# Editing a minibinder against a bacterial metallo-beta-lactamase domain-containing protein

Target sequence: MDTVLCTHLHVDHVGWNTMRVDGRWVPTFPNARYLFGRSEWEHWSRELPGPDRDARDDSVRPVLDSGLADLVATNHRITGEVSLQPTPGHTPGHVSVCIASRGEAAVITGDLMHHPVQCAEPDWANRFDVDPHAARRTRRAFLERCSNRSVLVLGTHFATPTGGHIVRDGAVWRFQTGSSSG

Starting minibinder: RRRRRRRRRVSSADDLTPEELEEAADDFMEFMEMPSDNDAANRARLQELLLETLRANGTPLEFDFV

The two are predicted to dock like this:
Amino acid sequence: MDTVLCTHLHVDHVGWNTMRVDGRWVPTFPNARYLFGRSEWEHWSRELPGPDRDARDDSVRPVLDSGLADLVATNHRITGEVSLQPTPGHTPGHVSVCIASRGEAAVITGDLMHHPVQCAEPDWANRFDVDPHAARRTRRAFLERCSNRSVLVLGTHFATPTGGHIVRDGAVWRFQTGSSSG
Amino acid sequence: RRRRRRRRRVSSADDLTPEELEEAADDFMEFMEMPSDNDAANRARLQELLLETLRANGTPLEFDFV
Repeated sequence: MDTVLCTHLHVDHVGWNTMRVDGRWVPTFPNARYLFGRSEWEHWSRELPGPDRDARDDSVRPVLDSGLADLVATNHRITGEVSLQPTPGHTPGHVSVCIASRGEAAVITGDLMHHPVQCAEPDWANRFDVDPHAARRTRRAFLERCSNRSVLVLGTHFATPTGGHIVRDGAVWRFQTGSSSG
Repeated sequence: RRRRRRRRRVSSADDLTPEELEEAADDFMEFMEMPSDNDAANRARLQELLLETLRANGTPLEFDFV
């Protein structure tokens, strides 16, 4: 494992960063570089309720203390083909992952969207959105950018099939999959 | 989250029970914030979309929110 990226720092997205060994939280992948958004870390480093504080202290801070983390901008380029796109709202520093190679493109959404029904109801928000108004604006802008294009959209929380394309459906959108269940 | 919906894979809306659809709607609405406060209309719309997604894409009713 060479690089580990967190789209944001909620507990369900950072838990594999560390494991417990002899009563201590240590990095799961000691030979990897961990990429955390700088603005995301700044948000989480200051004010947290109990469960989020525990996740930070158990799953993020030990990686930082081990010298394995890079704090990066929300538009950071990881490689020539893999880059981050700012998609704020669910958390202030939330990013999605853009992959472009050989004229093909894909986007891993992270938590800008949690279920395909949100293409048809983009104003339906997650109760855990830190800023639900920003999350709605980000989701609508994302859906518009991907609409009727050959961009493969990979929903981090989607059940299989997780990948599909955004197609316009009147004033809103639909998530259209190709068959992958052969 | 400990909740998983792996009890069965539903590949057709015809195989889905009303109780399974109600449970899926309950799970979704527990974690989602909808702008309208008309819960009955929200639930009806949600159930319509869940069925449409299953019919069009084969998407199972399992959810993993957070």

The structures and binding outcomes described here were all computed, not measured.

## Round 1: Thr53Leu and Val66Ile

The binder's Thr53, in its second helix, grazed target Pro116 and Val117, while its terminal Val66 contacted target Asp12, Phe128 and His157. The edits were predicted to stabilize the complex, and both entered the working design. Leu53 packed against Pro116 and Val117, whereas Ile66 only brushed the target. Leucine plausibly suited that nonpolar patch better, though neither edit was tested alone.

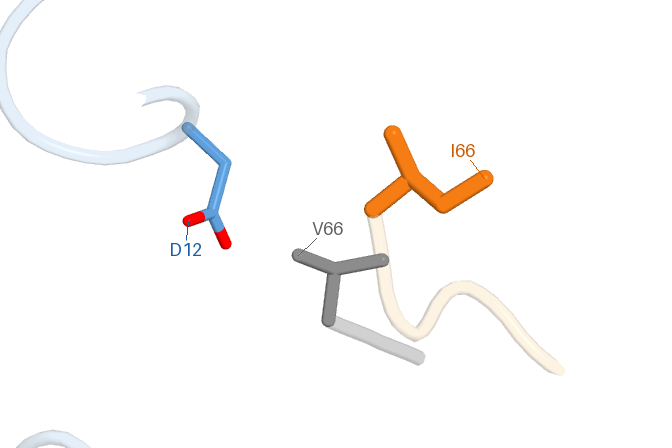
Val66Ile near target Asp12, with the old side chain gray (overlaid on the new pose), the new one orange and the target blue. Here and below, any dashes link polar atoms that lie close in one sampled model; a bond that most other predictions lack is treated as absent in the text.

## Round 2: Phe28Leu and Leu53Thr

Phe28, in the binder's first helix, lay against target His115, Val117 and Trp124, and Leu53 covered Pro116 and Val117. This pair was predicted to destabilize the complex greatly and was dropped. Leu28 reached only His115, and Thr53 hardly met Val117. Shrinking both side chains may have left too much hydrophobic surface uncovered.

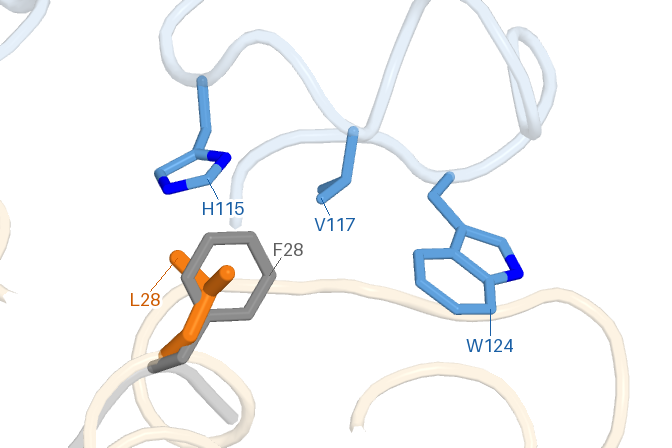
Phe28Leu with target His115, Val117 and Trp124.

## Round 3: Glu20Ile and Phe31Asp

In the binder's first helix, Glu20 had no lasting target contact, while Phe31 packed against target Phe128 and hydrogen-bonded to Arg127, backbone to backbone. The model predicted a more stable complex, so both edits were kept. Asp31 retained the hydrogen bond without the packing, and Ile20 stayed off the interface. The contacts did not explain the gain.

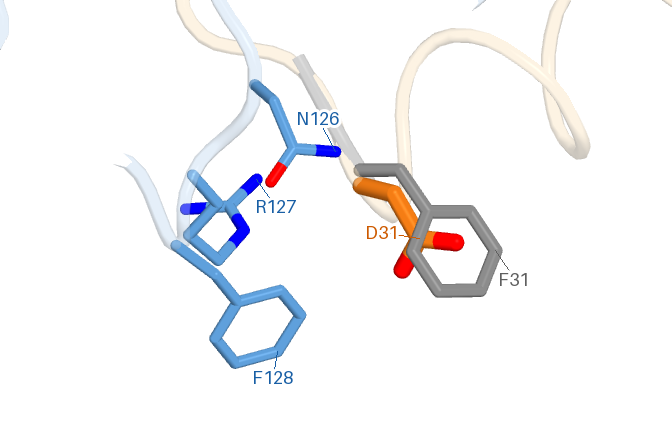
Phe31Asp with target Asn126, Arg127 and Phe128.

## Round 4: Asp31Phe and Leu46Phe

The binder's Asp31 held the backbone bond to target Arg127, and Leu46, in the second helix, rested on target Trp124. A large destabilization was predicted, and the working design stayed as it was. Phe31 regained Phe128 and Phe46 reached His115, Val117 and Trp124, but binder Leu53 lost Val117 and Pro60 lost Ala159. The ring at 46 may have displaced its neighbors.

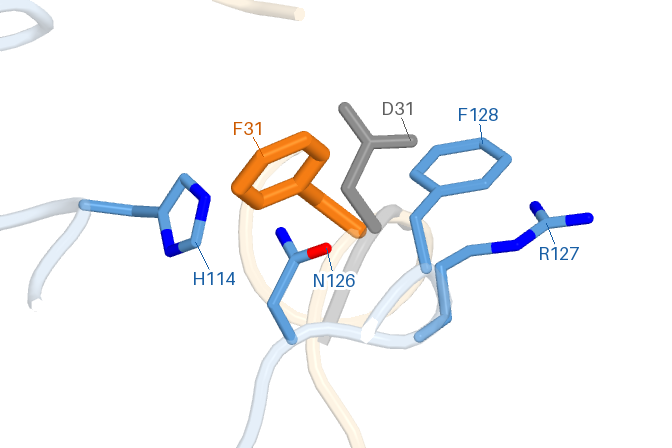
Asp31Phe with target His114, Asn126, Arg127 and Phe128.

## Round 5: Leu50Ile and Asn57Tyr

Along the binder's second helix, Leu50 skimmed target His115 and Val117, and Asn57 hydrogen-bonded to target Phe175 and Thr177. The edits were predicted to destabilize the complex severely and were discarded. No reliable pose emerged to show why, although isoleucine's branching near the backbone can strain a helix.

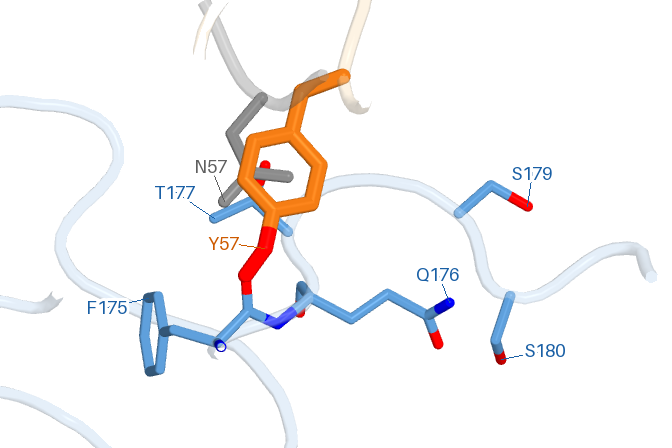
Asn57Tyr with target Phe175, Gln176, Thr177, Ser179 and Ser180.

## Round 6: Glu33Ile and Pro60Ala

Both binder residues sat in loops. Glu33 formed a salt bridge with target Arg127 and a backbone bond with Ala125, while Pro60 leaned on target Ala159. Strong predicted destabilization ruled the pair out. The binder could not be placed with confidence, but losing either the charge pair or proline's rigidity could have contributed.

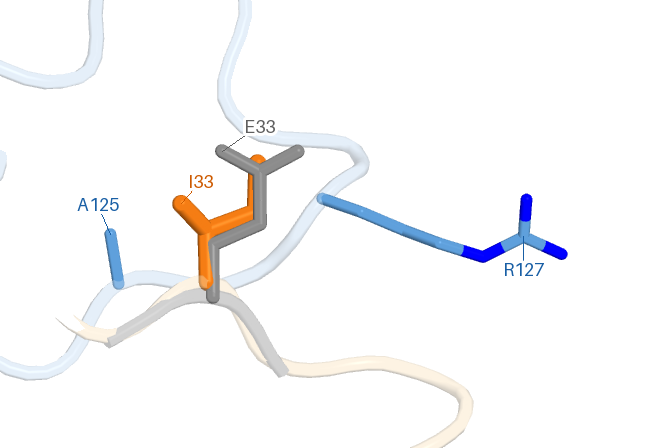
Glu33Ile with target Ala125 and Arg127.

## Round 7: Leu46Phe and Leu49Tyr

The binder's Leu46 touched target Trp124, and Leu49, a helical turn away, nestled among target Val117, Ala120 and Trp124. The complex was predicted to be far less stable, and both leucines stayed. The pose was uncertain; perhaps the rings overfilled this patch.

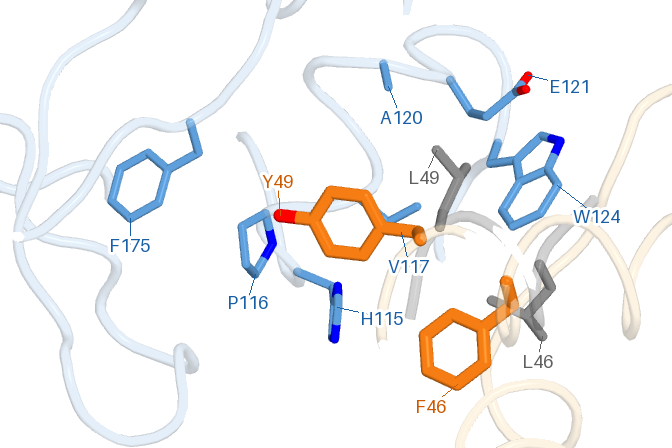
Leu49Tyr and Leu46Phe with target residues including Val117, Ala120 and Trp124.

## Round 8: Asp31Ala and Leu46Phe

Binder Asp31 contributed its backbone bond to target Arg127, and Leu46 its packing on Trp124. These edits were predicted to destabilize the complex sharply and were rejected. Ala31 preserved the bond. Phe46 again spread onto His115 and Val117, while binder Pro35 lost Trp124 and Pro60 lost Ala159. A similar result with different residues at 31 cast suspicion on Phe46.

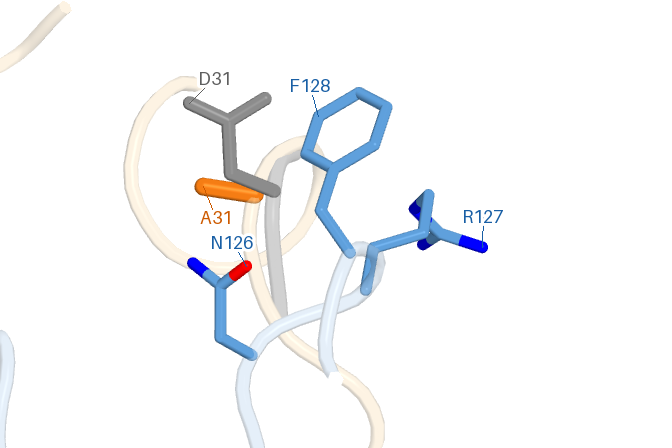
Asp31Ala with target Asn126, Arg127 and Phe128.

## Round 9: Arg8Tyr and Thr59Ile

Arg8, in the binder's first strand, had no persistent target partner, and its loop residue Thr59 lightly touched target Thr160 and Pro161. The pair was predicted to destabilize the complex and was set aside. Ile59 packed against Pro116, Phe175 and Thr177, while Tyr8 found no steady contact, leaving the setback unexplained.

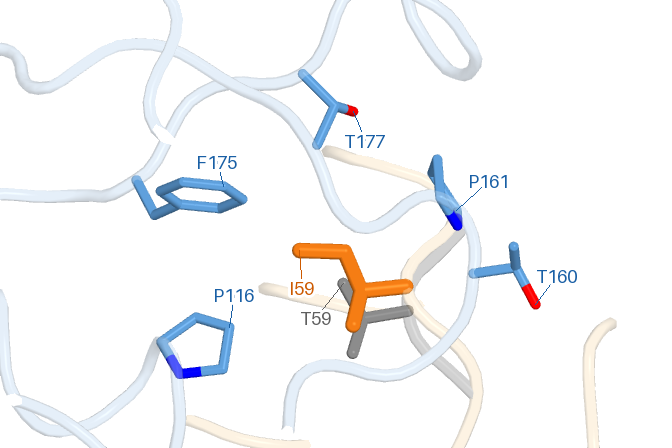
Thr59Ile with target Pro116, Thr160, Pro161, Phe175 and Thr177.

## Round 10: Arg45Leu and Leu53Ile

In the binder's second helix, Arg45 lay against target Trp124 and formed a salt bridge with Glu121, while Leu53 covered Pro116 and Val117. Predicted stability fell, and neither edit was retained. Both replacements kept the packing, but Leu45 could not pair with Glu121's charge, a likely cost.

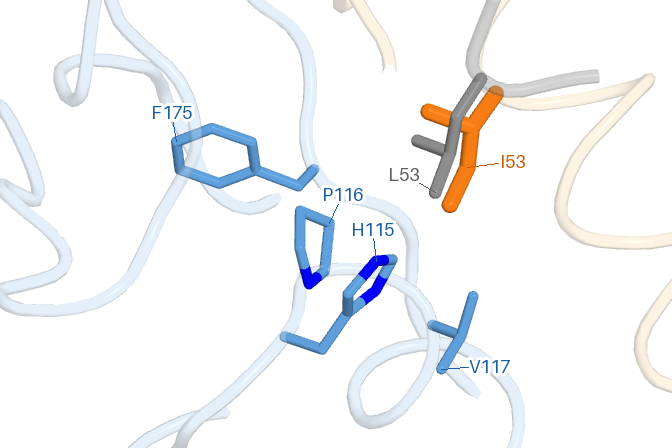
Leu53Ile with target His115, Pro116, Val117 and Phe175.

## Round 11: Glu30Asp and Asp31Pro

The binder's Glu30 and Asp31 both hydrogen-bonded through their backbones to target Arg127. The edits were abandoned after a large predicted destabilization. There was no trustworthy pose, but proline lacks a backbone NH and may have distorted this end of the helix.

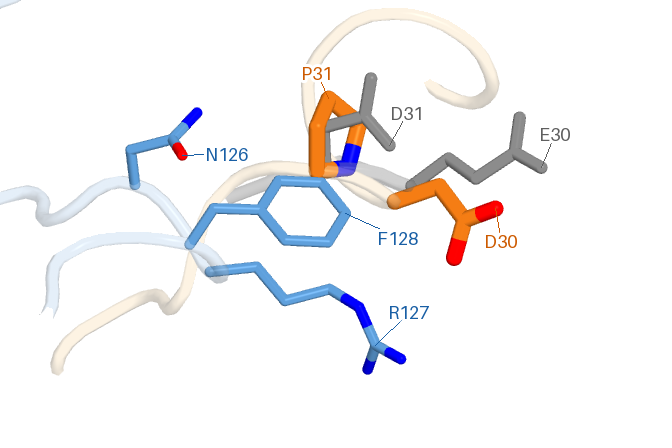
Asp31Pro and Glu30Asp with target Asn126, Arg127 and Phe128.

## Round 12: Arg45Ser and Leu49Phe

Binder Arg45 paired with target Glu121, and Leu49 fitted against Val117, Ala120 and Trp124. The combination was predicted to destabilize the complex badly and went no further. Its pose was unresolved. Serine removed the charge and phenylalanine added bulk, and either could have mattered.

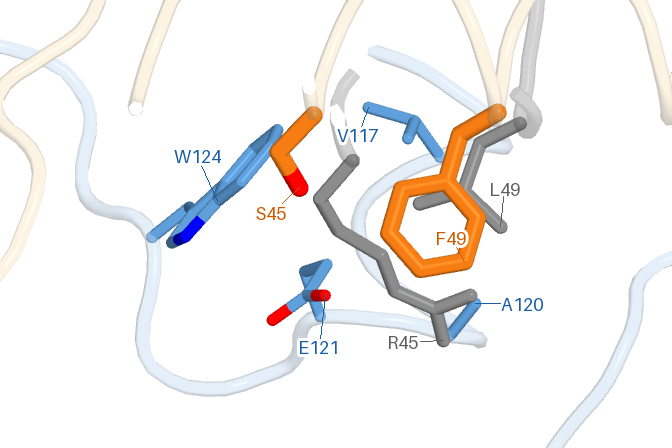
Leu49Phe and Arg45Ser with target Val117, Ala120, Glu121 and Trp124.

## Round 13: Pro35Glu and Leu46Phe

The binder's loop residue Pro35 rested on target Asp123 and Trp124, with Leu46 also touching Trp124. Predicted stability dropped steeply, so the working design stood. No dependable pose was found. Glutamate might have been repelled by Asp123, but Phe46 was again the common suspect.

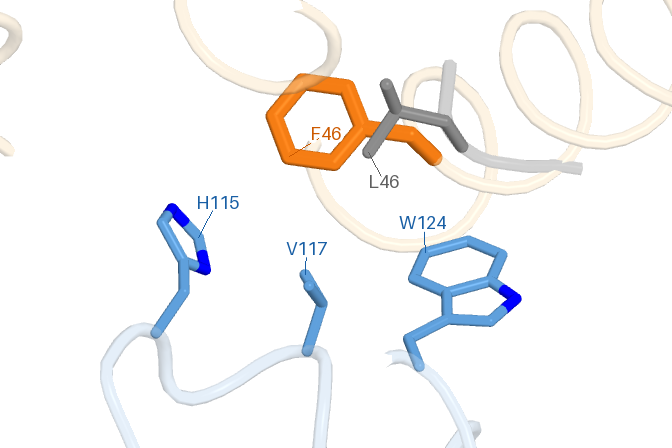
Leu46Phe with target His115, Val117 and Trp124.

## Round 14: Leu49Tyr and Glu62Trp

Binder Leu49 sat among target Val117, Ala120 and Trp124, while Glu62, in the second strand, grazed target Ala159. This pair was predicted to destabilize the complex heavily and was not adopted. The placement was again uncertain, consistent with too little room for a ring at 49.

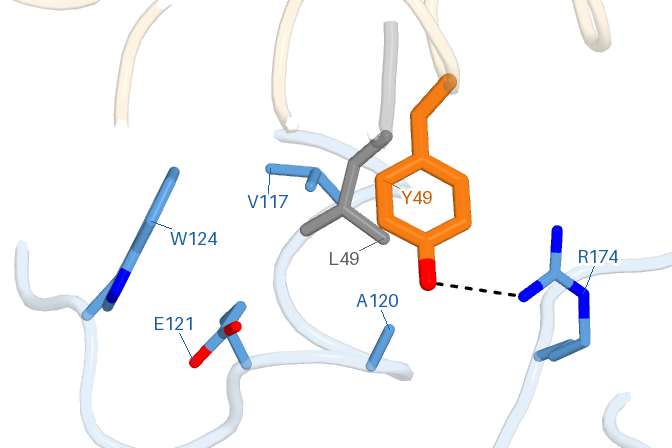
Leu49Tyr with target Val117, Ala120, Glu121, Trp124 and Arg174.

## Round 15: Glu30Tyr and Asn57Tyr

The binder's Glu30 made a backbone bond to target Arg127, and Asn57 bonded to Phe175 and Thr177. Predicted stability was essentially unchanged, and the edits were not kept. Tyr30 preserved its bond, while Tyr57 packed against Arg174 and Gln176 and bonded through its backbone to Thr177. Tyrosine could apparently fit here, pointing to Leu50Ile, or the combination, in round 5.

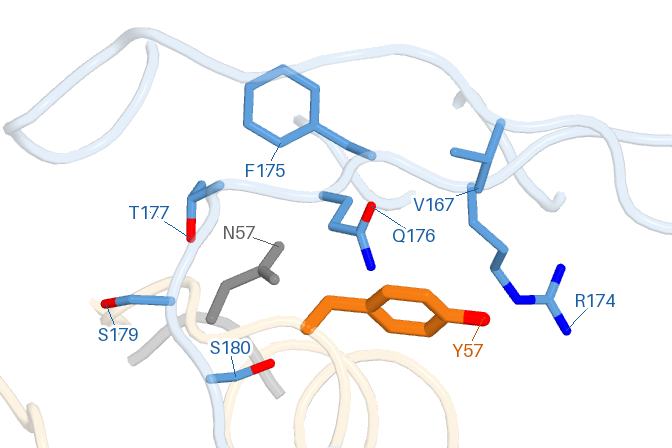
Asn57Tyr with target residues including Arg174, Gln176 and Thr177.

## Round 16: Phe28Met and Ala56Arg

Binder Phe28 covered target His115, Val117 and Trp124, and Ala56, in the second helix, made a backbone bond to target Ser180. The edits were predicted to leave the complex about as stable and were passed over. Met28 touched only His115, and Arg56 approached the similarly charged Arg174. Binder Met32 shifted onto Trp124, perhaps compensating for the missing ring.

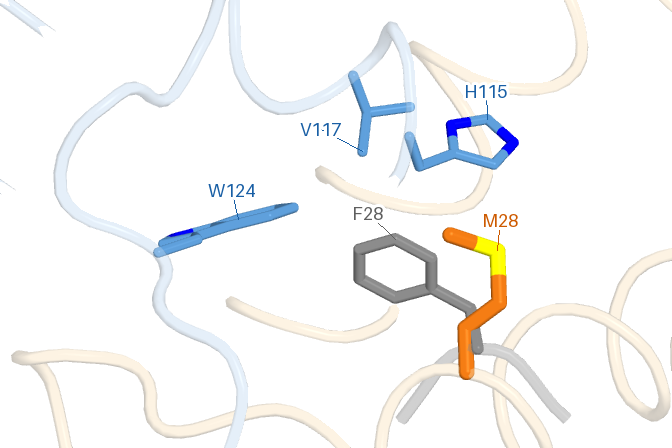
Phe28Met with target His115, Val117 and Trp124.

## Round 17: Asn57Glu and Thr59Ile

The binder's Asn57 hydrogen-bonded to target Phe175 and Thr177, and Thr59 brushed Thr160 and Pro161. Together the edits were predicted to stabilize the complex, and both joined the working design. Glu57 formed a salt bridge with Arg174 and hydrogen bonds with Thr177 and Ser179. Ile59 packed against Pro116, Phe175 and Thr177, as in round 9. The new charge pair plausibly helped, though its share could not be separated.

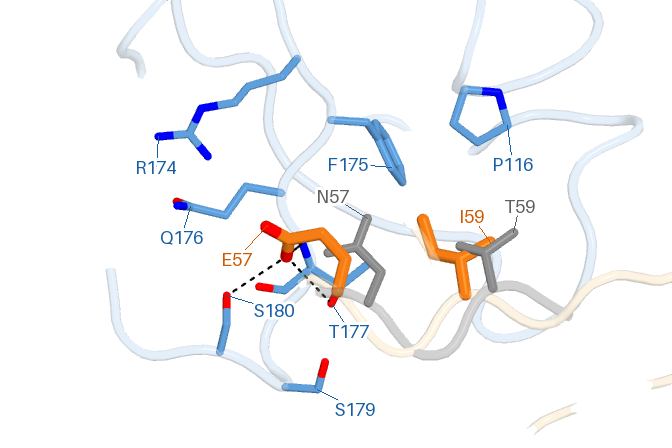
Asn57Glu and Thr59Ile with target residues including Pro116, Arg174, Phe175 and Thr177.

## The final design

Round 17 gave the best design, carrying Glu20Ile, Phe31Asp, Thr53Leu, Asn57Glu, Thr59Ile and Val66Ile. Its interface was confidently modelled, and its complex was predicted to be far more stable than the starting one.

Final sequence: RRRRRRRRRVSSADDLTPEILEEAADDFMEDMEMPSDNDAANRARLQELLLELLRAEGIPLEFDFI

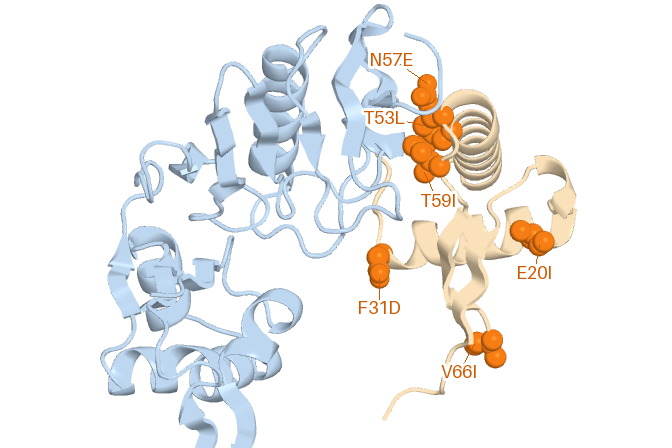
The final complex, with the target pale blue, the binder pale orange and the changed side chains as orange spheres.

## What this target wants

The predictions favored a hydrophobic face over target His115, Pro116, Val117, Ala120 and Trp124, supplied by binder Phe28 and leucines at 46, 49 and 53. Around it, they favored Arg45 opposite target Glu121, and Glu57 opposite Arg174 together with Ile59 against Phe175. Binder positions 30, 31 and 33 held target Ala125 and Arg127 through backbone bonds, and 31 needed no aromatic ring.

The predictions argued against rings at 46 or 49, proline at 31, removing the charge at 45, and shrinking 28 and 53 together. Because edits always came in pairs, each single-position preference remains an inference.